A binder at this site on the DUF4258 domain-containing protein from Bdellovibrionales faces a mixed surface. Glutamates and lysines, which are costly to bury without polar partners, lie among leucines and small glycines on a largely helical face.

Target sequence: MPIKKVTVIQDVITALEGGALIPSKHALLQMKERNIDLSDVEEAVYRAVREEQKDSLTEQGMDWKYAIRGMNDNGDKDLRLVVVYLDAPKMLLVTAIDKNK

Starting nanobody (VHH): QVQLVESGGGLVQAGGSLRLSCAASGSISITLRMGWYRQAPGKERELVAAILASSRTTYADSVKGRFTISRDNAKNTVYLQMNSLKPEDTAVYYCNFGVLVALAGSYEAEDYWGKGTPVTVSS

Predicted complex (target, then binder):
Amino acid sequence: MPIKKVTVIQDVITALEGGALIPSKHALLQMKERNIDLSDVEEAVYRAVREEQKDSLTEQGMDWKYAIRGMNDNGDKDLRLVVVYLDAPKMLLVTAIDKNK
Amino acid sequence: QVQLVESGGGLVQAGGSLRLSCAASGSISITLRMGWYRQAPGKERELVAAILASSRTTYADSVKGRFTISRDNAKNTVYLQMNSLKPEDTAVYYCNFGVLVALAGSYEAEDYWGKGTPVTVSS
């Protein structure tokens, strides 16, 4: 079992502010299908809390996928975001789900 | 391919103002972040200001209250309004775009840098 990071929210904020939070192709498709734009994701990150019970391992079992949950500024979207660490300072956004839908 | 063109630099007296512009040309799929950096002779390049897709901003402590970053999404352009300029603001200013570009059915994250626009603040 790889060791879980404990600073996930701050690391995502740091990546976001450095332009290093990269949406995957899958995440971009989910966002388009669900009318989630990049501003919604950014806003949710700044309000996020950990959903540790939704963490899972990557397909190769070498890394953790970390779940965070937050609302956008308008309050009409309650997003679950799933992220993976890449080579520092980059992080990959692999999932974006609006729990209100 | 993306090219960044800065403008608005020059010589100004202390207490004066300048407005920098940086326009992106070429094919950008998504802009993740726009920013301004500066480098004075003998110093490392430092972040001055950044703006995100949500319009949230970040500033270096040394420029807070004096500089304002803004963007025009329709023109793929970022601006830096520099007020109350000091001689210590003298540097070459570089714009930076963090973007996604489309490549054969996927997206690649790329950083683009301008060539720099010099700013000199005289006392």

All structures and binding effects here are computed predictions, not measurements. Numbering is sequential along each chain, rather than by an antibody scheme, and residues belong to the binder unless assigned to the target.

## Variant 1: Ala53Asn

Ala53 in CDR2 rests against target Leu38, and its backbone hydrogen-bonds to target Ser39 and Glu42. Scoring of Ala53Asn places its predicted binding far above the starting design, making it the current lead. Asn53 adds a side-chain hydrogen bond to target Glu42, a likely source of the gain. Elsewhere, Glu108 gains a salt bridge to target Lys90, while Gly105 loses its backbone bond to target Lys25.

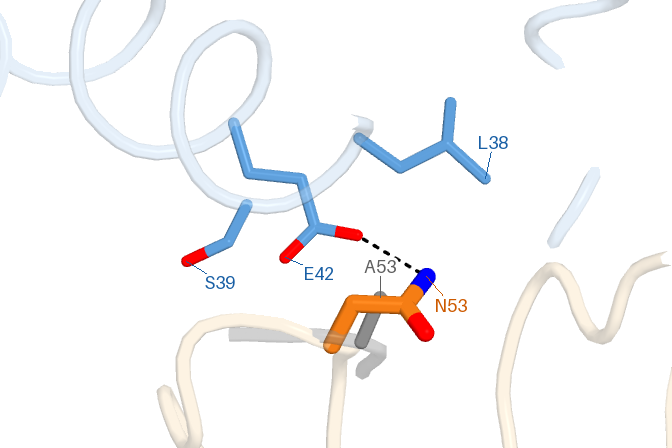
Ala53Asn, with the old side chain gray, the new one orange, and target Leu38, Ser39 and Glu42 blue. These views use one predicted model apiece and draw its polar contacts as dashes; the text follows the consensus of the predictions, so the two can differ.

## Variant 2: Asn53Gln

Asn53Gln lengthens the side chain that bonds to target Glu42 by one methylene. The variant is expected to fall short of the current lead in binding. Gln53 touches target Leu38 and makes backbone bonds, but the side-chain bond disappears, suggesting that the amide's reach matters.

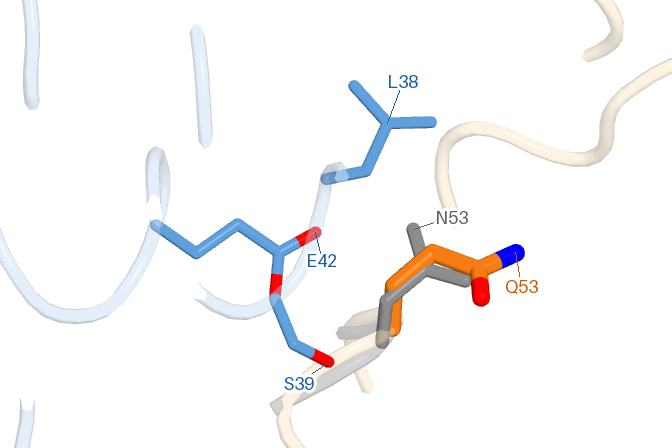
Asn53Gln beside target Leu38, Ser39 and Glu42.

## Variant 3: Arg56His

Arg56 in CDR2 contacts target Glu43 and Tyr46 and pairs with target Asp73, but lies near the like-charged target Arg47. Against the current lead, the predicted advantage goes to Arg56His, which is carried forward. His56 stays against target Tyr46 and hydrogen-bonds to both it and target Glu17. These bonds and reduced repulsion probably outweigh the lost salt bridge.

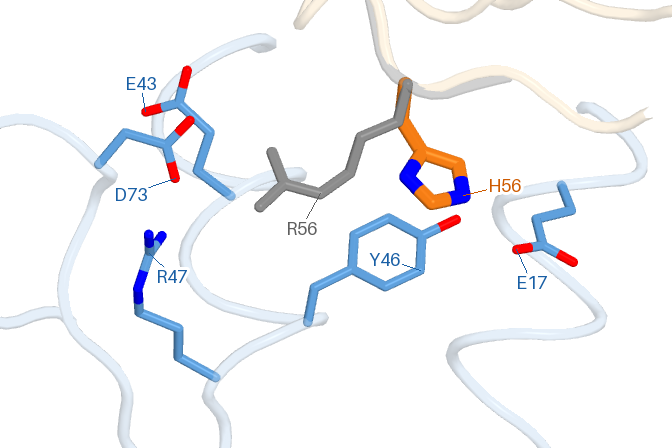
Arg56His with target Glu17, Glu43, Tyr46, Arg47 and Asp73.

## Variant 4: Leu32Asn+His56Ile+Leu100Tyr

Leu32 in CDR1 touches target Gly19, His56 bonds to target Glu17 and Tyr46, and Leu100 in CDR3 meets target Pro23. Modelling places this combination far below the current lead. No reliable pose emerges, so contacts cannot explain the result, although isoleucine cannot reproduce histidine's side-chain bonds.

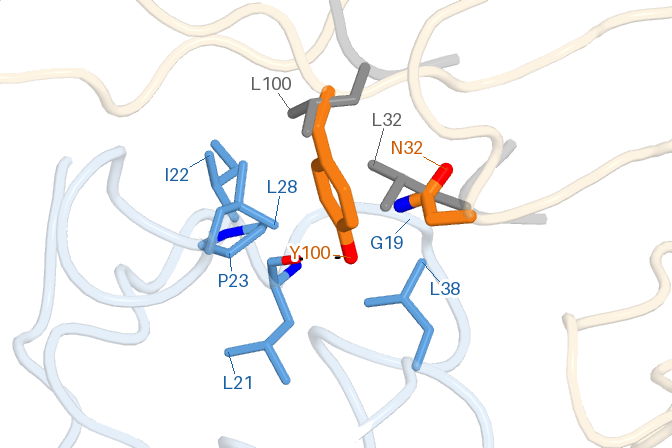
Leu100Tyr and Leu32Asn with target Gly19, Ile22, Pro23 and Leu28.

## Variant 5: Ser106Gly

Ser106 in CDR3 has no persistent target contact. Given Ser106Gly, the variant is expected to roughly equal the current lead in binding, and it is not adopted. Glycine likewise makes no lasting contact, so the hydroxyl appears dispensable.

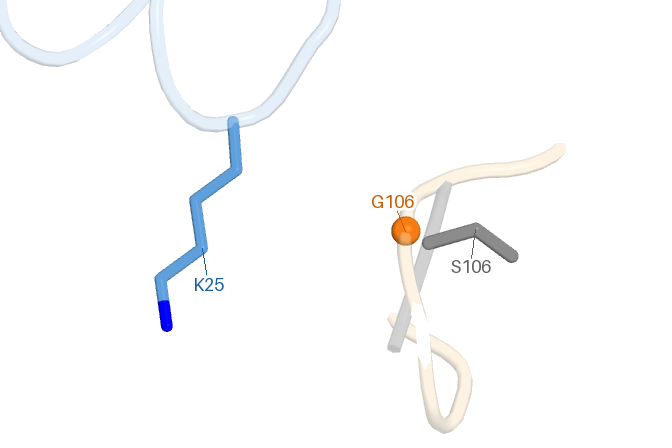
Ser106Gly with target Lys25.

## Variant 6: Leu100Tyr

Leu100Tyr, now alone, enlarges the side chain lying against target Pro23. In predicted binding, the advantage goes to the current lead. Tyr100 reaches target Ile22, Pro23 and Leu28, while Tyr107 trades target Leu28 for target Leu92. The new ring may displace a useful neighbour.

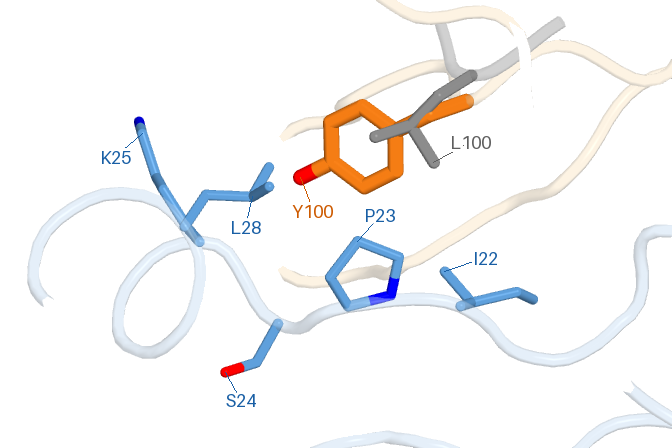
Leu100Tyr with target Ile22, Pro23 and Leu28.

## Variant 7: Ser54His

Ser54 in CDR2 nestles against target Ser39, Glu42 and Glu43, bonding to that Glu42 through both backbone and hydroxyl. Scoring of Ser54His puts its computed binding far below the current lead. The complex cannot be modelled with confidence, but a ring plausibly overfills the space that serine occupies.

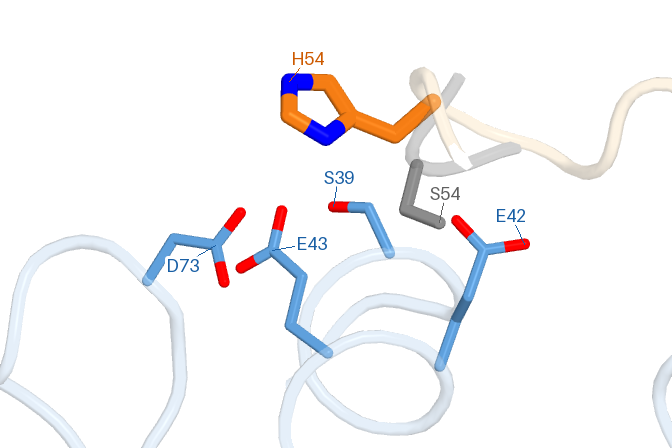
Ser54His with target Ser39, Glu42, Glu43 and Asp73.

## Variant 8: Arg33Met+Leu52Met+Glu108Gln

Arg33 in CDR1 bonds to the backbone of target Glu17, Leu52 in CDR2 contacts target Leu16 and Glu42, and Glu108 in CDR3 pairs with target Lys90. The variant is expected to fall far short of the current lead. The backbone bond and salt bridge vanish, as do side-chain bonds from Asn53 to target Glu42 and His56 to target Tyr46. Met52 still touches target Leu16. The polar losses probably matter, though no single mutation can be blamed.

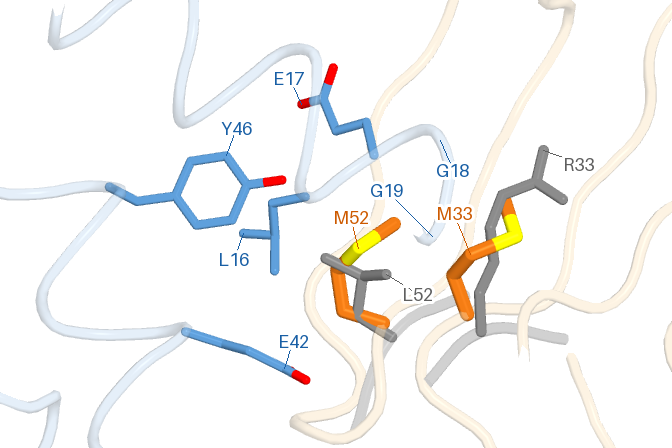
Leu52Met and Arg33Met with target Leu16, Glu17, Gly18, Gly19 and Glu42.

## Variant 9: Thr31Ile+Gly98Ile+Ser106Gly

Thr31 in CDR1 grazes target Leu38, while Gly98 and Ser106 in CDR3 lack stable contacts. The predicted advantage goes to the variant, which becomes the current lead. Ile98 takes over contact with target Gly19 from Arg33, whereas Ile31 and Gly106 only skim the target. Nonpolar cover over this glycine is a plausible explanation, but Gly98Ile is not tested alone.

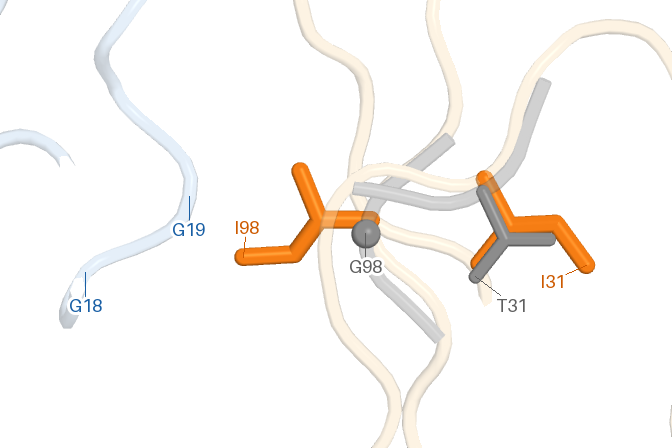
Gly98Ile and Thr31Ile with target Gly18 and Gly19.

## Variant 10: Leu52Val+His56Arg+Ile98Arg

Leu52 meets target Leu16 and Glu42, His56 bonds to target Glu17 and Tyr46, and Ile98 covers target Gly19. Modelling ranks these mutations below the current lead. Val52 keeps both partners, and Arg98 adds a bond to the backbone of target Gly18. Arg56 gives up histidine's bonds and returns near target Asp73 and Arg47, a reversal of variant 3 that probably contributes.

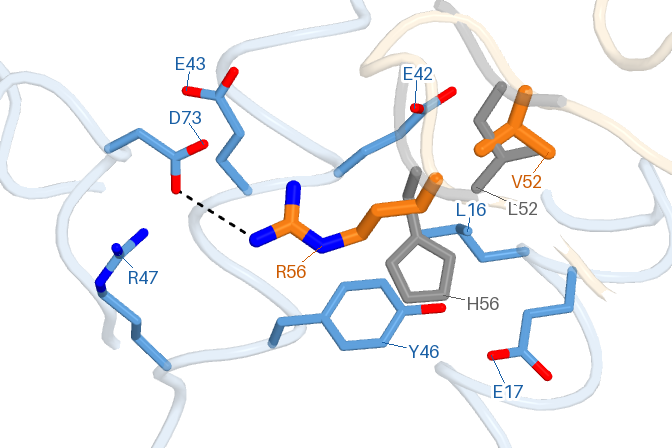
His56Arg and Leu52Val with target Leu16, Glu17, Glu42, Tyr46, Arg47 and Asp73.

## Variant 11: Gly106Val

Gly106 only brushes target Lys25. With Gly106Val, binding is expected to be about equal to that of the current lead, which is retained. Valine finds no steady partner, consistent with a tolerant, peripheral position.

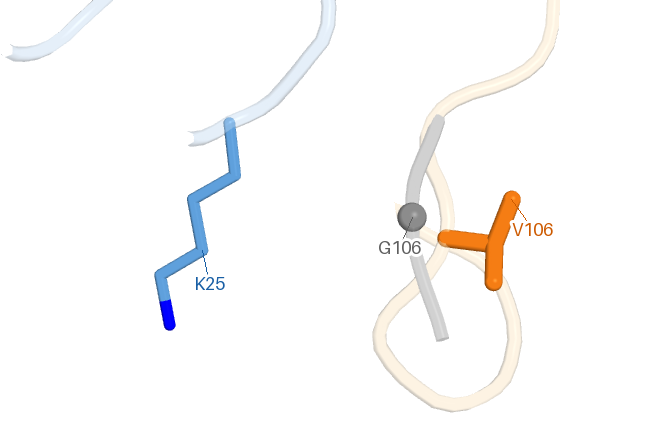
Gly106Val with target Lys25.

## Variant 12: Leu100Pro

Leu100Pro puts a rigid ring in place of the leucine touching target Pro23. The predicted result is essentially a tie, and the current lead stays. Pro100 loses that contact, so either it contributes little or small gains elsewhere, such as Tyr107 meeting target Ser24, compensate.

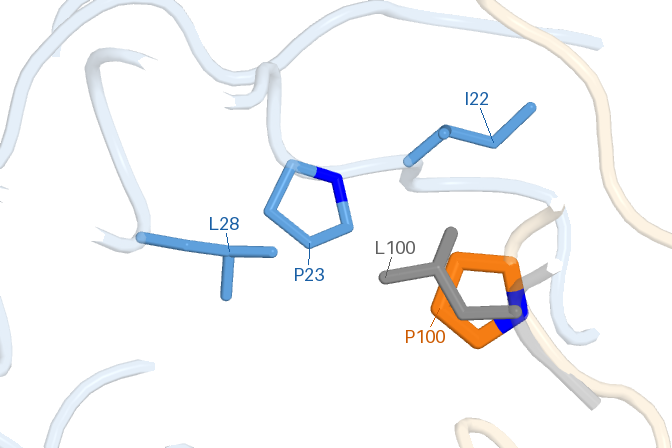
Leu100Pro with target Ile22, Pro23 and Leu28.

## Variant 13: Arg33Tyr+Gly105Tyr+Glu108Ile

Arg33 bonds to the target Glu17 backbone, Gly105 in CDR3 grazes target Lys25, and Glu108 pairs with target Lys90. Scoring places predicted binding far below the current lead. Tyr33 lies along target Glu17 to Gly19 without the hydrogen bond, Tyr105 remains marginal, and Ile108 loses the salt bridge. Variant 8 loses the same polar links, suggesting that at least one matters.

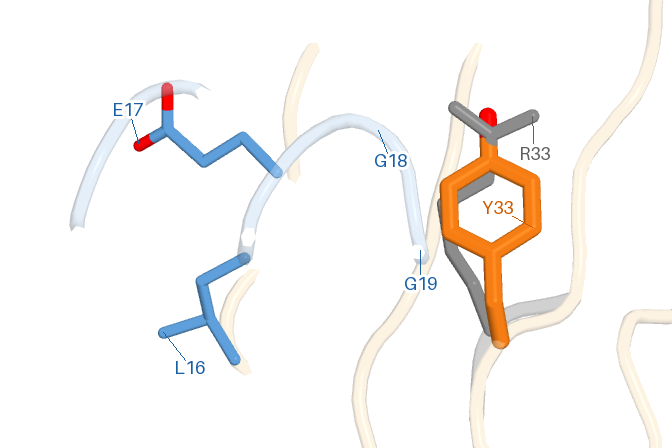
Arg33Tyr with target Leu16, Glu17, Gly18 and Gly19.

## Variant 14: Ile30Thr+Leu52Thr+His56Arg

Ile30 in CDR1 contacts target Leu28, Leu52 meets target Leu16 and Glu42, and His56 bonds to target Glu17 and Tyr46. The variant is expected to bind far less well than the current lead. Thr30 shifts to target Leu38, and Thr52 bonds to target Glu42 as Asn53 loses its side-chain bond there. Arg56 merely rests on target Tyr46. Lost nonpolar contacts and hydrogen bonds may both contribute.

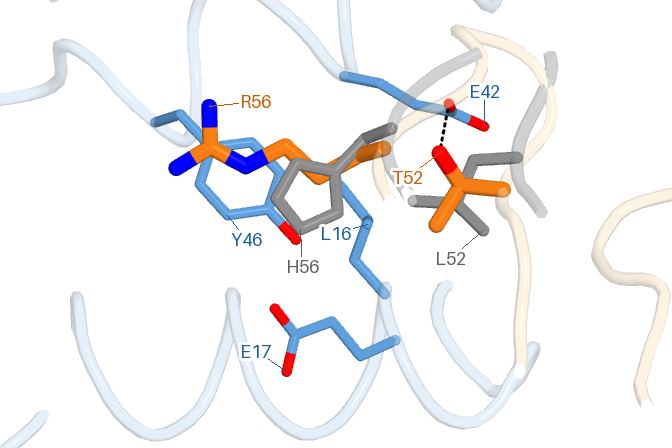
His56Arg and Leu52Thr with target Leu16, Glu17, Glu42 and Tyr46.

## Variant 15: Ser54Tyr

Ser54Tyr substitutes a phenol for the small side chain bonded to target Glu42. The current lead holds a large predicted advantage. Tyr54 touches only target Ser39, and its bonds to target Glu42 are lost along with that of the Asn53 side chain. As with histidine, bulk is the likely problem.

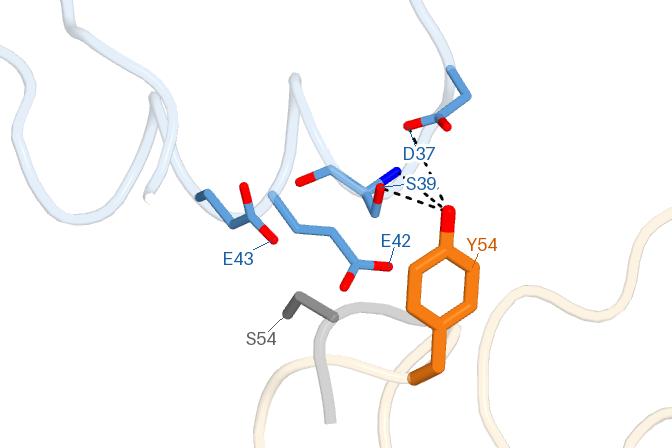
Ser54Tyr with target Asp37, Ser39, Glu42 and Glu43.

## Variant 16: Asn53Tyr

Asn53 touches target Leu38 and bonds to target Ser39 and Glu42. Modelling of Asn53Tyr places it below the current lead. Tyr53 lies against target Leu38 and Ser39 but holds target Glu42 only through its backbone. Alanine, glutamine and tyrosine all lack asparagine's side-chain bond, which supports its importance.

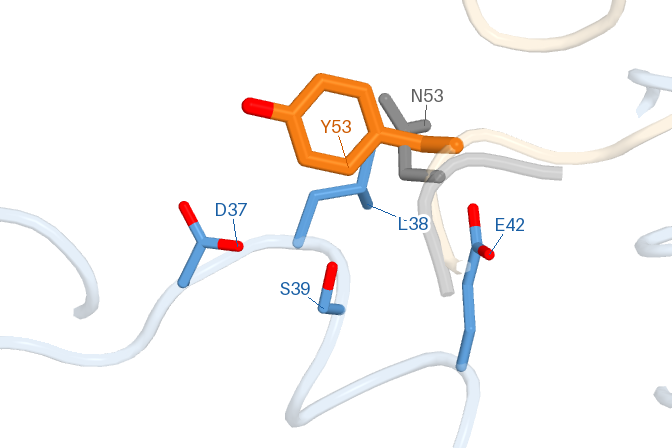
Asn53Tyr with target Asp37, Leu38, Ser39 and Glu42.

## Variant 17: Ile30Val+Thr58Tyr+Ile98Phe

Ile30 contacts target Leu28, Thr58 in CDR2 skims target Glu17, and Ile98 covers target Gly19. Given these mutations, binding is expected to fall far short of the current lead. Val30 leaves target Leu28, neither new ring gains a partner, and His56 loses its bond to target Glu17. Either loss could contribute, and their effects cannot be separated.

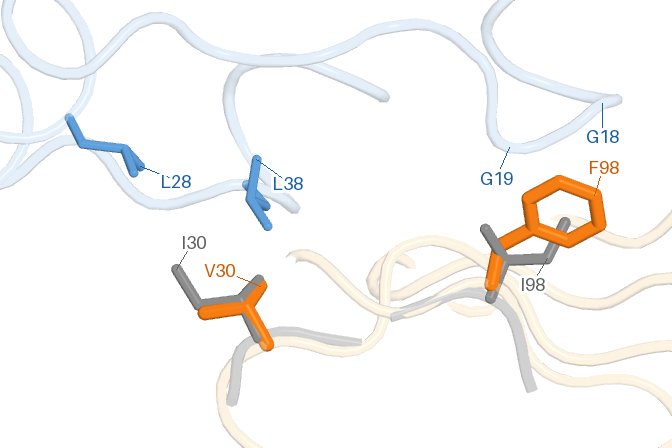
Ile98Phe and Ile30Val with target Gly18, Gly19, Leu28 and Leu38.

## What the predictions favor

The best design is variant 9, carrying Thr31Ile+Ala53Asn+Arg56His+Gly98Ile+Ser106Gly. Its interface is modelled with confidence, and its predicted binding is far better than that of the starting nanobody.

Final sequence: QVQLVESGGGLVQAGGSLRLSCAASGSISIILRMGWYRQAPGKERELVAAILNSSHTTYADSVKGRFTISRDNAKNTVYLQMNSLKPEDTAVYYCNFIVLVALAGGYEAEDYWGKGTPVTVSS

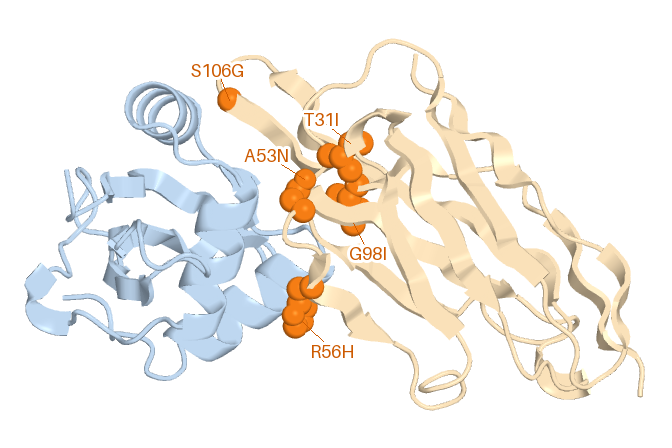
The final complex, with the target pale blue, the binder pale orange, and side chains that differ from the start as orange spheres.

The predictions most clearly favor a compact, polar CDR2: Asn53 and a small Ser54 hydrogen-bonding to target Glu42, and His56 bridging target Glu17 and Tyr46. Evidence from combined mutations, which is less certain, favors aliphatic Ile30, Leu52 and Ile98 against target Leu28, Leu16 and Gly19, respectively. It also supports Arg33 at the target Glu17 backbone and an acidic Glu108 opposite target Lys90. Position 106 tolerates serine, glycine or valine, and position 100 accepts leucine or proline. The models disfavor rings at 54, longer side chains at 53, arginine at 56 and tyrosine at 100, even though that tyrosine touches more of the target.